Engineer: How does an antibody grip a mostly helical surface where exposed leucines sit among amides and charged side chains? It has to cover the greasy parts without leaving polar groups buried and unpaired. The target is ribosomal protein L29 from Bacillaceae.

The target sequence: MNKSLILLDIQTLNNELSNNRKRSIKIIKRLQQEPTNLMLKRRLKKIKLDNENISKKQHELWKLYKEK

The starting Fv, with heavy chain (HC) and light chain (LC) each numbered sequentially: VH: EVQLVESGAEVKKPGASVKVSCKASGYTFTSYLIHWVRQAPGQRLEWMGWIVPGDGVTKYSQKFQDRVTITRDTSASTAYMELSSLRSEDTAIYYCARQPLLQPGDPSPNPGNVLDYWGQGTLVTVSS VL: QSALTQPASVSGSPGQSITISCTGTSSDTRLVSFVSWFQQHPGKAPKLMLYDVDDRPSGVSSRFSGSKSGNTASLTISGLQAEDEADYYCSSFGSNHEYVFGGGTKLTVL

Predicted starting complex, target first:
Amino acid sequence: MNKSLILLDIQTLNNELSNNRKRSIKIIKRLQQEPTNLMLKRRLKKIKLDNENISKKQHELWKLYKEK
Amino acid sequence: EVQLVESGAEVKKPGASVKVSCKASGYTFTSYLIHWVRQAPGQRLEWMGWIVPGDGVTKYSQKFQDRVTITRDTSASTAYMELSSLRSEDTAIYYCARQPLLQPGDPSPNPGNVLDYWGQGTLVTVSS
Amino acid sequence: QSALTQPASVSGSPGQSITISCTGTSSDTRLVSFVSWFQQHPGKAPKLMLYDVDDRPSGVSSRFSGSKSGNTASLTISGLQAEDEADYYCSSFGSNHEYVFGGGTKLTVL
């Protein structure tokens, strides 16, 4: 994979993290109004897991970038 | 400050080729992708491809990949788009536009996928 | 054929709010998470109005706002003015590094 394409993949993952941060803020604000809403709590947990997977992918892509 | 200045209007016959230039100024040329986007009269915007100026890596739209070549001259801060085997339906305004590219060693998220500055457009007319 | 679908036209009266939708395909619901919006007046290059769904470039009026719900991104123009009459395009940059534009929406101010 070309180094520029690796950077573009990392950029796409950064955009996903930014979107997830915006989604999390909205869910947290709703939980302040609906503190027992289990569906919102589940959605927030799913976002945190997604972010962990995105971070793992970014780490692997940076490692690949440095090997080239 | 930031400018993308395109070459002048062109009139071509079917079967010919056209090469449009896009000269960048007011920023670090290698920090941004250059996109080419066209618009036929009264039609939607149509993405053609992009180039990474630092290493010349390109991505082409499947529609144009057999006929388009995007290049650059980093010493001139200029990108080029060449379209071959022209047809009447290639009559359009051709725009260049820039998008931020993540730099090595930047620990923060890139600024996103923005086309914040556009060239003025180059009219290419294809007629017999 | 665009992966981003917009209505062909919308209209509103001065002072009203209007909303323009941009709907992604069901197969790529993350496409609308990266949406940018462009305004284009006749004979002019497109102008970036919003990026990353709801982020506004410096110099763009706060009357322009963005949102996303499900597979649809939206551009809302409040306090509609005559100069807002233009074509509006949504666009995105996908994980395959391809860029895409919606079909465009003509806004008429009546």
């Amino acid at each position: 994979m070309n180094k520029s394409l690796i950077l573009l993949d990392i950029q796409t993952l950064n955009n996903e993290l930014s979107n997830n941060r915006k989604r999390s803020i909205k869910i947290i604000k709703r939980l302040q109004q609906e503190p027992t809403n289990l569906m919102l709590k589940r959605r927030l947990k799913k976002i945190k897991l997604d972010n962990e997977n995105i971070s793992k992918k970014q780490h692997e892509l940076w490692k690949l970038y440095k090997e080239k | 400050e930031v400018q993308l200045v395109e070459s002048g209007a062109e009139v071509k016959k079917p079967g010919a080729s056209v090469k449009v230039s896009c000269k960048a100024s007011g920023y670090t040329f290698t920090s941004y992708l250059i996109h080419w986007v066209r618009q036929a009269p009264g039609q939607r915007l149509e993405w053609m491809g992009w180039i990474v100026p630092g290493d010349g890596v390109t991505k082409y739209s499947q529609k144009f990949q057999d006929r388009v070549t995007i290049t650059r001259d980093t010493s001139a801060s200029t990108a080029y788009m060449e379209l071959s085997s022209l047809r009447s339906e290639d009559t359009a305004i051709y725009y260049c536009a820039r998008q931020p590219l993540l730099q090595p060693g930047d620990p923060s998220p890139n600024p996103g996928n923005v086309l914040d500055y556009w060239g003025q457009g180059t009219l290419v007319t294809v007629s017999s | 054929q665009s992966a981003l679908t917009q209505p062909a036209s919308v209209s509103g009266s001065p002072g009203q709010s209007i909303t323009i939708s941009c709907t992604g395909t069901s197969s790529d619901t993350r496409l609308v998470s990266f949406v940018s919006w462009f305004q284009q007046h006749p004979g002019k290059a497109p102008k970036l109005m919003l990026y990353d769904v709801d982020d506004r470039p410096s110099g763009v009026s706060s009357r322009f706002s963005g949102s996303k719900s499900g597979n649809t991104a939206s551009l809302t123009i409040s306090g509609l003015q005559a100069e807002d009459e233009a074509d509006y395009y949504c666009s995105s940059f996908g994980s395959n590094h391809e860029y895409v534009f919606g079909g465009g929406t003509k806004l008429t101010v009546l």

Analyst: The structures are models, and every effect on binding comes from a computed interface score, with no measurement behind it. Residues without HC or LC are the target's. At the start, HC Leu33, Trp50 and Leu101 gather around Leu8, while HC Leu102 covers Ile10 and Trp62. LC Arg30 pairs with Glu16 and Asp50, and LC Asp54 and Asp55 with Lys22.

Engineer: What does alanine in place of LC Pro57 do?

Analyst: Predicted affinity is essentially unchanged. Neither residue at this CDR-L2 position keeps contact with the target. HC Leu33 slips off Leu8 at no apparent cost, and the starting design remains the current lead.

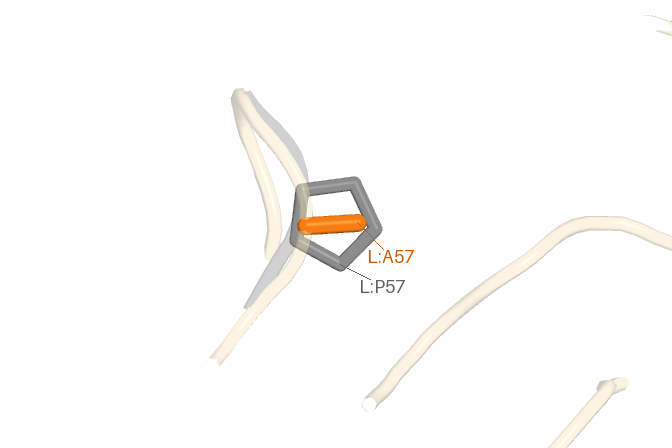
Alanine in place of LC Pro57, with no target residue near enough to draw; close-ups show old side chains in gray, new ones in orange and target residues in blue. Throughout, dashed lines are the polar contacts of just the one model drawn; the discussion ignores those that don't recur across predictions.

Engineer: And threonine in place of HC Leu33, with aspartate in place of HC Val57?

Analyst: That pair is inferior by the score. HC Leu33 in CDR-H1 packed on Leu8, and HC Val57 in CDR-H2 on Asn2 and Leu5. Making both polar may weaken the cover over those leucines, but the variant has no reliable pose, so its contacts are unknown.

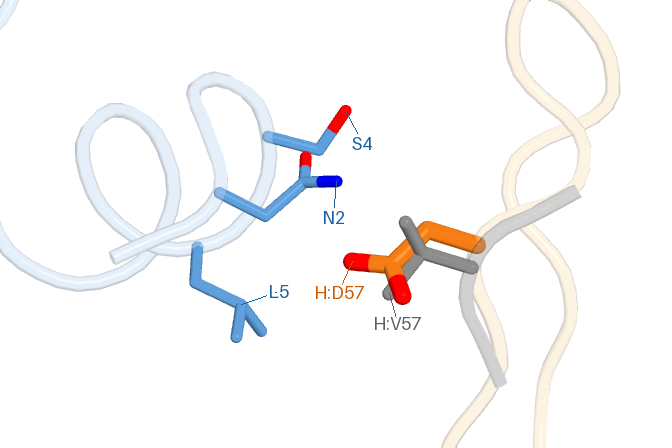
Aspartate in place of HC Val57, laid onto the earlier design's pose, with target Asn2, Ser4 and Leu5.

Engineer: What about serine in place of HC Asn110 and leucine in place of LC Phe93?

Analyst: The score is about level. HC position 110 stays marginal, while LC Leu93 in CDR-L3 packs on Leu8 and Gln11, where phenylalanine only grazed Thr12. The pose shifts, and HC Asp55 trades its hydrogen bond to Ser4 for a salt bridge with Lys3. Gains and losses seem to cancel, and neither change is kept.

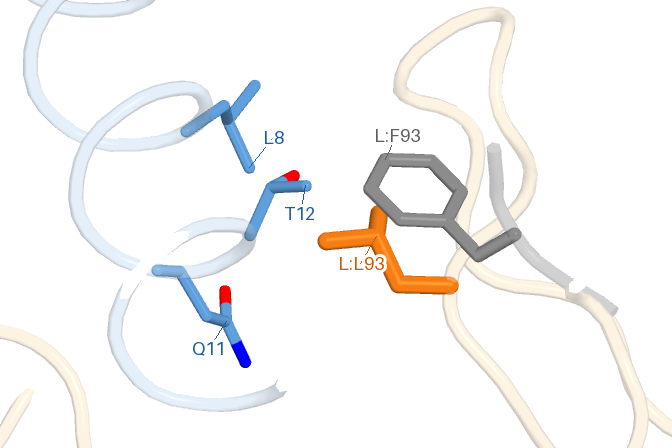
Leucine in place of LC Phe93, with target Leu8, Gln11 and Thr12.

Engineer: How does aspartate in place of HC Ser108 fare?

Analyst: Predicted affinity decreases. Neither side chain at this CDR-H3 position holds a target contact. HC Val57 moves from Leu5 to Ser4, but the contacts offer no clear explanation.

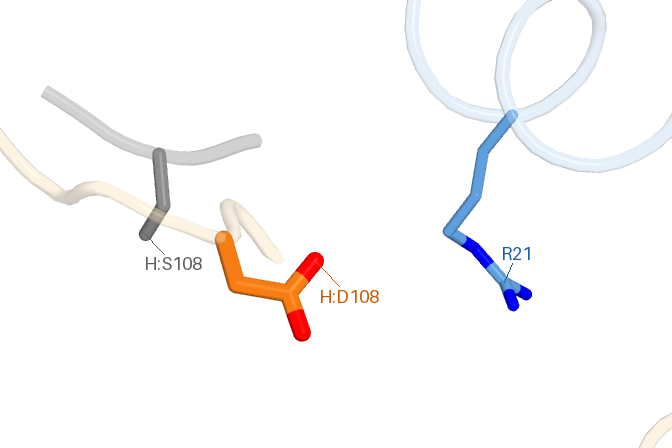
Aspartate in place of HC Ser108, the old binder laid onto the new pose, with target Arg21.

Engineer: Suppose we have glutamate in place of HC Pro104 and threonine in place of LC Asp52.

Analyst: This design is superior by the score and becomes the current lead. HC Pro104 in CDR-H3 lay against Leu7 and Tyr65; the glutamate lies against Trp62 and Tyr65. LC Thr52 only brushes Lys22, losing the aspartate's backbone hydrogen bond. Meanwhile HC Leu101 gains Leu7, and HC Asn113 hydrogen-bonds to Gln11 and Thr12. Removing proline may let the loop settle better, though neither change can be credited alone.

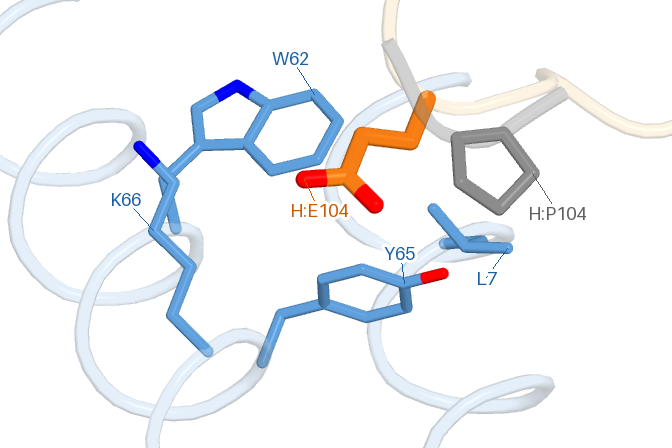
Glutamate in place of HC Pro104, with target Leu7, Trp62, Tyr65 and Lys66.

Engineer: On that lead, what comes of aspartate in place of HC Gly112?

Analyst: Predicted affinity decreases sharply. The CDR-H3 glycine skimmed Gln11 and Asn15. Aspartate presses against both and hydrogen-bonds to Asn14, while HC Leu102 loses Trp62. A short carboxylate may be costly to bury here, despite the added contacts.

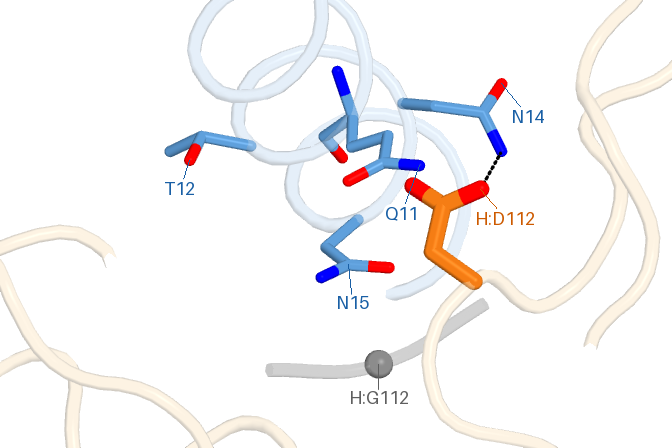
Aspartate in place of HC Gly112, with target Gln11, Thr12, Asn14 and Asn15.

Engineer: And tryptophan in place of both HC Leu101 and HC Glu104?

Analyst: The result is far inferior by the score. The leucine packed on Leu7 and Leu8, the glutamate on Trp62 and Tyr65. Two indole rings may be too bulky for CDR-H3 here, but without a trustworthy pose that remains a guess.

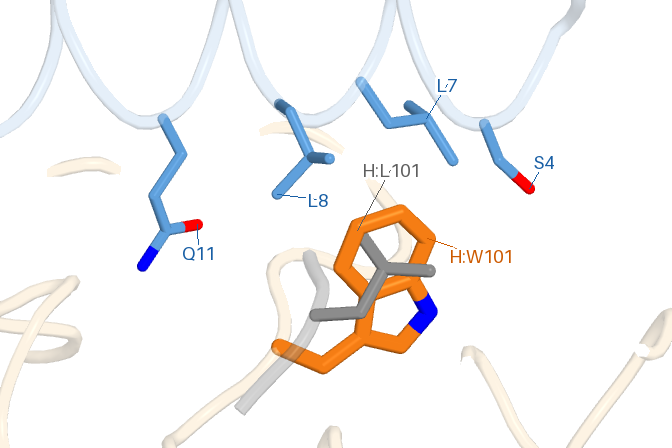
Tryptophan in place of HC Leu101, with target Ser4, Leu7, Leu8 and Gln11.

Engineer: What happens with tyrosine in place of HC Leu33 and of LC Phe34?

Analyst: There is a large decrease in predicted affinity. HC Tyr33 gives up Leu8 and hardly reaches Leu7. LC Tyr34, in CDR-L1, keeps Asn15 but loses Glu16. HC Leu101 also comes off both Leu7 and Leu8, suggesting that added bulk disrupts the hydrophobic patch. Either tyrosine could be responsible.

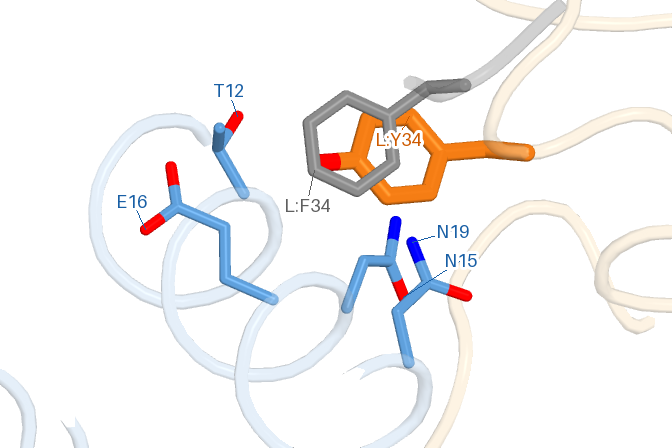
Tyrosine in place of LC Phe34, with target Thr12, Asn15, Glu16 and Asn19.

Engineer: How about histidine in place of HC Pro111?

Analyst: Predicted affinity holds steady. The CDR-H3 proline rested on Gln11, whereas histidine finds no lasting partner. HC Leu102 picks up Leu7, which may compensate. The current lead stands.

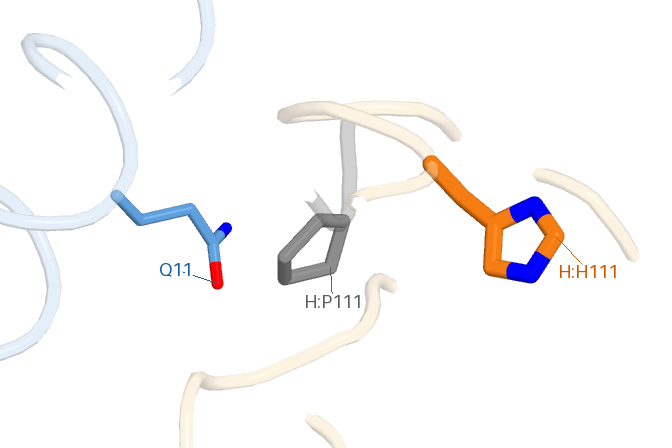
Histidine in place of HC Pro111, with target Gln11.

Engineer: And next door, histidine in place of HC Asn110?

Analyst: It is level by the score and is not kept. In the current lead, this asparagine packs on Asn14 and hydrogen-bonds to Asn15; histidine merely brushes Asn15. That bond appears to add little, perhaps because water can replace it.

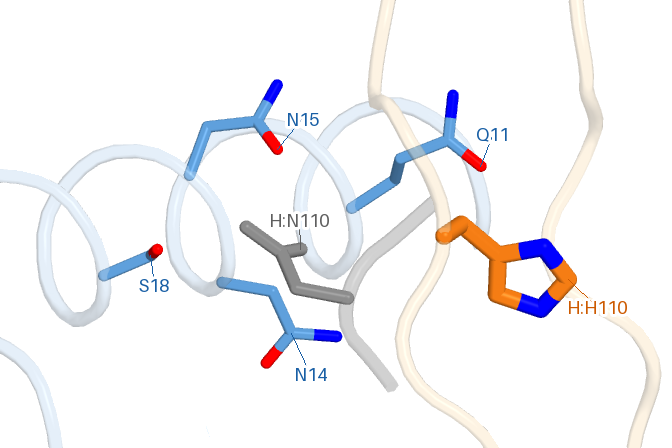
Histidine in place of HC Asn110, with target Gln11, Asn14, Asn15 and Ser18.

Engineer: What does lysine in place of HC Gly112 give?

Analyst: Predicted affinity increases, making this the current lead. Where glycine skimmed Gln11 and Asn15, lysine reaches out to hydrogen-bond with Ser18. HC Pro111 and Asn113 gain backbone hydrogen bonds to Asn15, and HC Leu102 trades packing on Gln11 for Leu7. Unlike aspartate, lysine can probably carry its charge clear of the crowded surface, although length and charge are not tested separately.

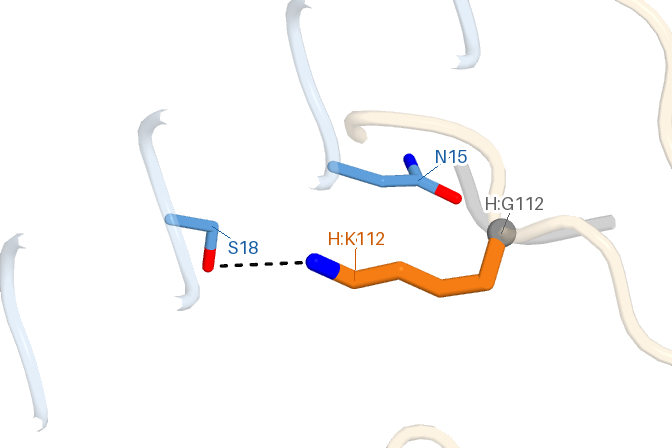
Lysine in place of HC Gly112, with target Asn15 and Ser18.

Engineer: In this background, what about alanine in place of LC Pro57?

Analyst: The score again shows no real difference. Both residues stay clear of the target, and the proline is retained.

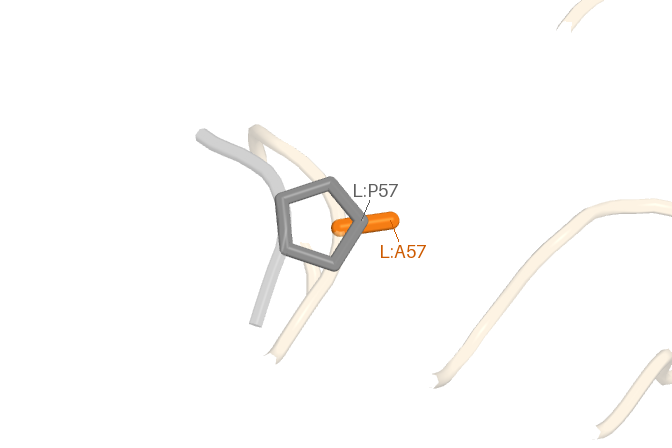
Alanine in place of LC Pro57, with no target residue close enough to show.

Engineer: Take alanine in place of HC Pro53, together with arginine in place of LC His97.

Analyst: The combination is superior by the score and is now the current lead. In CDR-L3, LC Arg97 keeps histidine's packing on Leu5 and turns its hydrogen bond to Asp9 into a salt bridge. LC Phe34 gains Asn19, while HC Leu33 loses Leu8 and HC Trp50 loses Leu5. The salt bridge is a plausible cause, but HC Ala53, which like the proline has no steady contact, could help by reshaping CDR-H2.

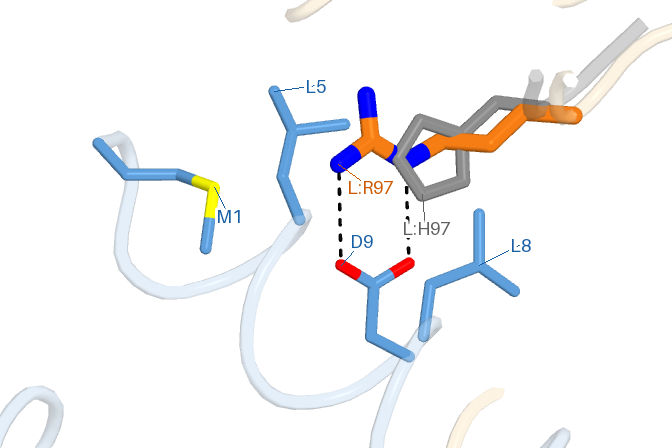
Arginine in place of LC His97, with target Met1, Leu5, Leu8 and Asp9.

Engineer: What follows from asparagine in place of HC Val57 and lysine in place of HC Leu101?

Analyst: Predicted affinity decreases. HC Asn57 keeps Leu5 but loses Asn2. HC Lys101 leaves Leu7 and Leu8 to hydrogen-bond with Ser4, and HC Leu102 loses Trp62. Like charges also come close: LC Arg30 to the target's Lys57, and LC Lys68 to its Arg23. Lost packing and repulsion may both contribute.

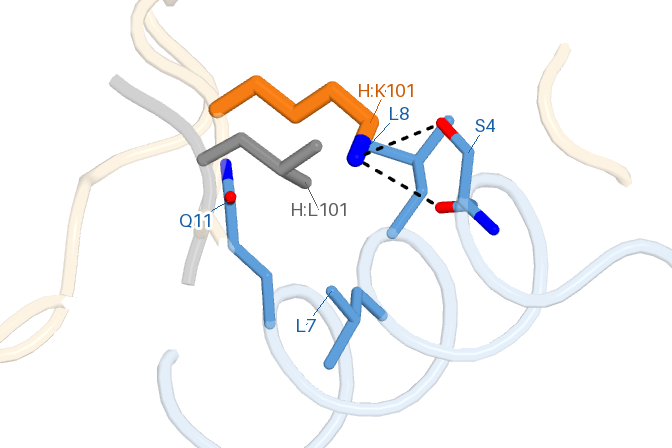
Lysine in place of HC Leu101, with target Ser4, Leu7, Leu8 and Gln11.

Engineer: And tryptophan in place of LC Phe34, with glutamine in place of LC Arg97?

Analyst: That design is markedly inferior by the score. LC Trp34 keeps Asn15 and gains Thr12 but abandons Glu16 and Asn19. LC Gln97 hydrogen-bonds to Asp9 and the Leu5 backbone, yet cannot form a salt bridge. HC Asn113 also loses its backbone bond to Asn15. Both the larger ring and the missing charge are suspects.

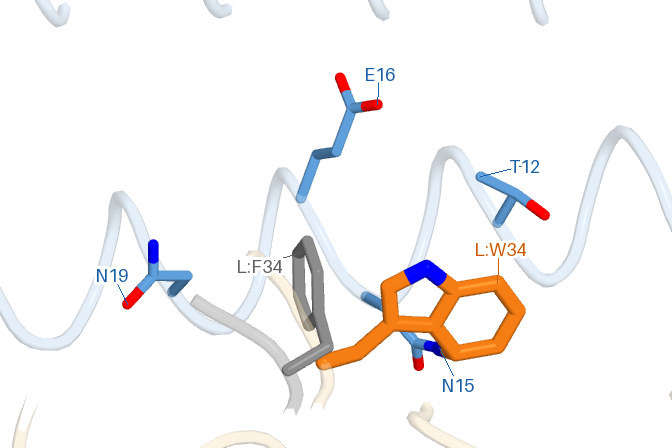
Tryptophan in place of LC Phe34, with target Thr12, Asn15, Glu16 and Asn19.

Engineer: What of glutamine in place of HC Leu101 and leucine in place of LC Arg97?

Analyst: Predicted affinity decreases steeply. HC Gln101 drops Leu7 and Leu8 and only grazes Ser4 and Gln11. LC Leu97 packs on Leu5, Leu8 and Asp9, offering the carboxylate no polar partner. Each position seems to receive the chemistry suited to the other, though their costs cannot be separated.

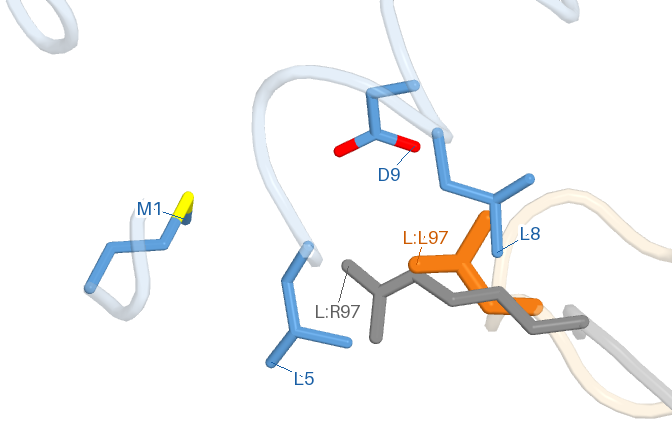
Leucine in place of LC Arg97, with target Met1, Leu5, Leu8 and Asp9.

Engineer: How do isoleucine in place of LC Val32 and tryptophan in place of LC Tyr99 fare?

Analyst: They leave the score about where it was. Neither position, in CDR-L1 and CDR-L3 respectively, holds a target contact before or after. HC Trp50 moves from Leu8 to Leu5 as LC Arg97 picks up Leu8, and the current lead stays.

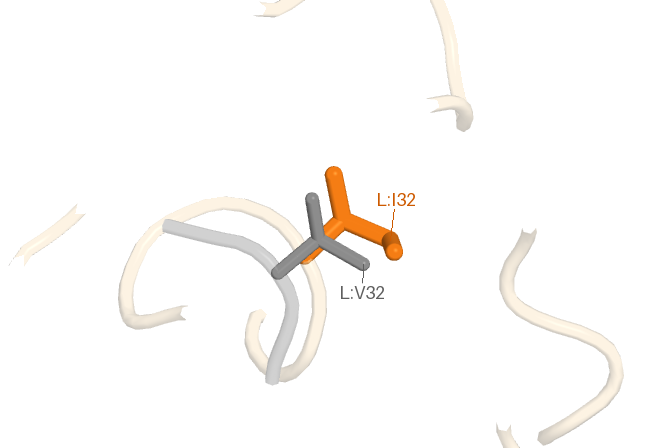
Isoleucine in place of LC Val32, with no target residue near enough to draw.

Engineer: And tryptophan in place of LC Tyr99 alone?

Analyst: Predicted affinity is effectively the same. The larger ring still finds no target partner, so it appears tolerated without helping, and it is not kept.

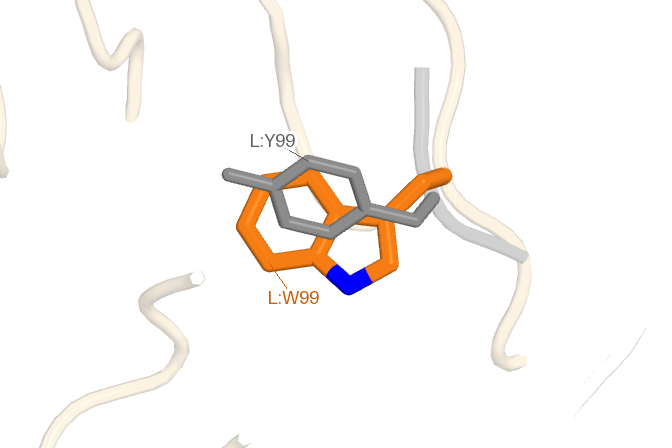
Tryptophan in place of LC Tyr99, with no target residue close enough to show.

Engineer: Which design is best overall?

Analyst: The lead from the step that introduced LC Arg97. It also carries HC Ala53, Glu104 and Lys112, and LC Thr52. It is far superior to the start by the score, and its interface is modelled with confidence.

Its sequence: VH: EVQLVESGAEVKKPGASVKVSCKASGYTFTSYLIHWVRQAPGQRLEWMGWIVAGDGVTKYSQKFQDRVTITRDTSASTAYMELSSLRSEDTAIYYCARQPLLQEGDPSPNPKNVLDYWGQGTLVTVSS VL: QSALTQPASVSGSPGQSITISCTGTSSDTRLVSFVSWFQQHPGKAPKLMLYTVDDRPSGVSSRFSGSKSGNTASLTISGLQAEDEADYYCSSFGSNREYVFGGGTKLTVL

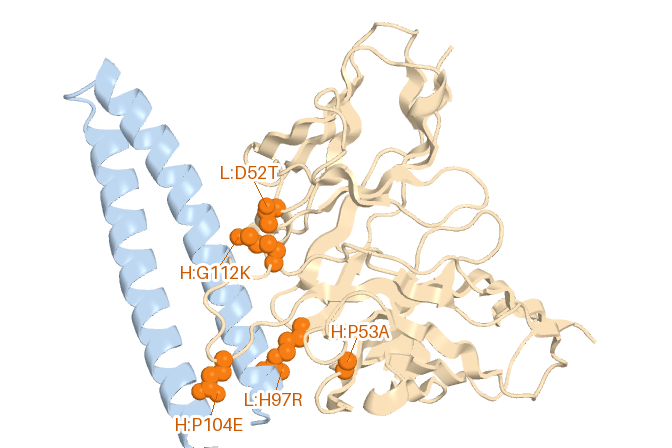
The whole final complex, with the target pale blue, the binder pale orange and side chains that differ from the start as orange spheres.

Engineer: So what does this target want from a binder?

Analyst: The predictions favor hydrophobic cover for its leucines: HC Leu101 on Leu7 and Leu8, HC Trp50 and LC Phe93 on Leu8, HC Val57 on Leu5, and HC Leu102 on Leu7, Ile10 and Trp62. Alongside, they favor polar partners with the right reach: LC Arg97 for Asp9, HC Lys112 for Ser18, HC Glu104 for Tyr65, and HC Asn113 for Gln11, Thr12 and Asn15. LC Phe34 lies across Asn15, Glu16 and Asn19, while LC Arg30 pairs with Glu16, and LC Asp54 and Asp55 with Lys22.

They disfavor aspartate at HC 108 or 112, each tested alone. With less certainty, because the changes come in pairs, they argue against polar or bulky replacements at HC 33 and 101, polar ones at HC 57, larger rings at LC 34, and giving up the positive charge at LC 97.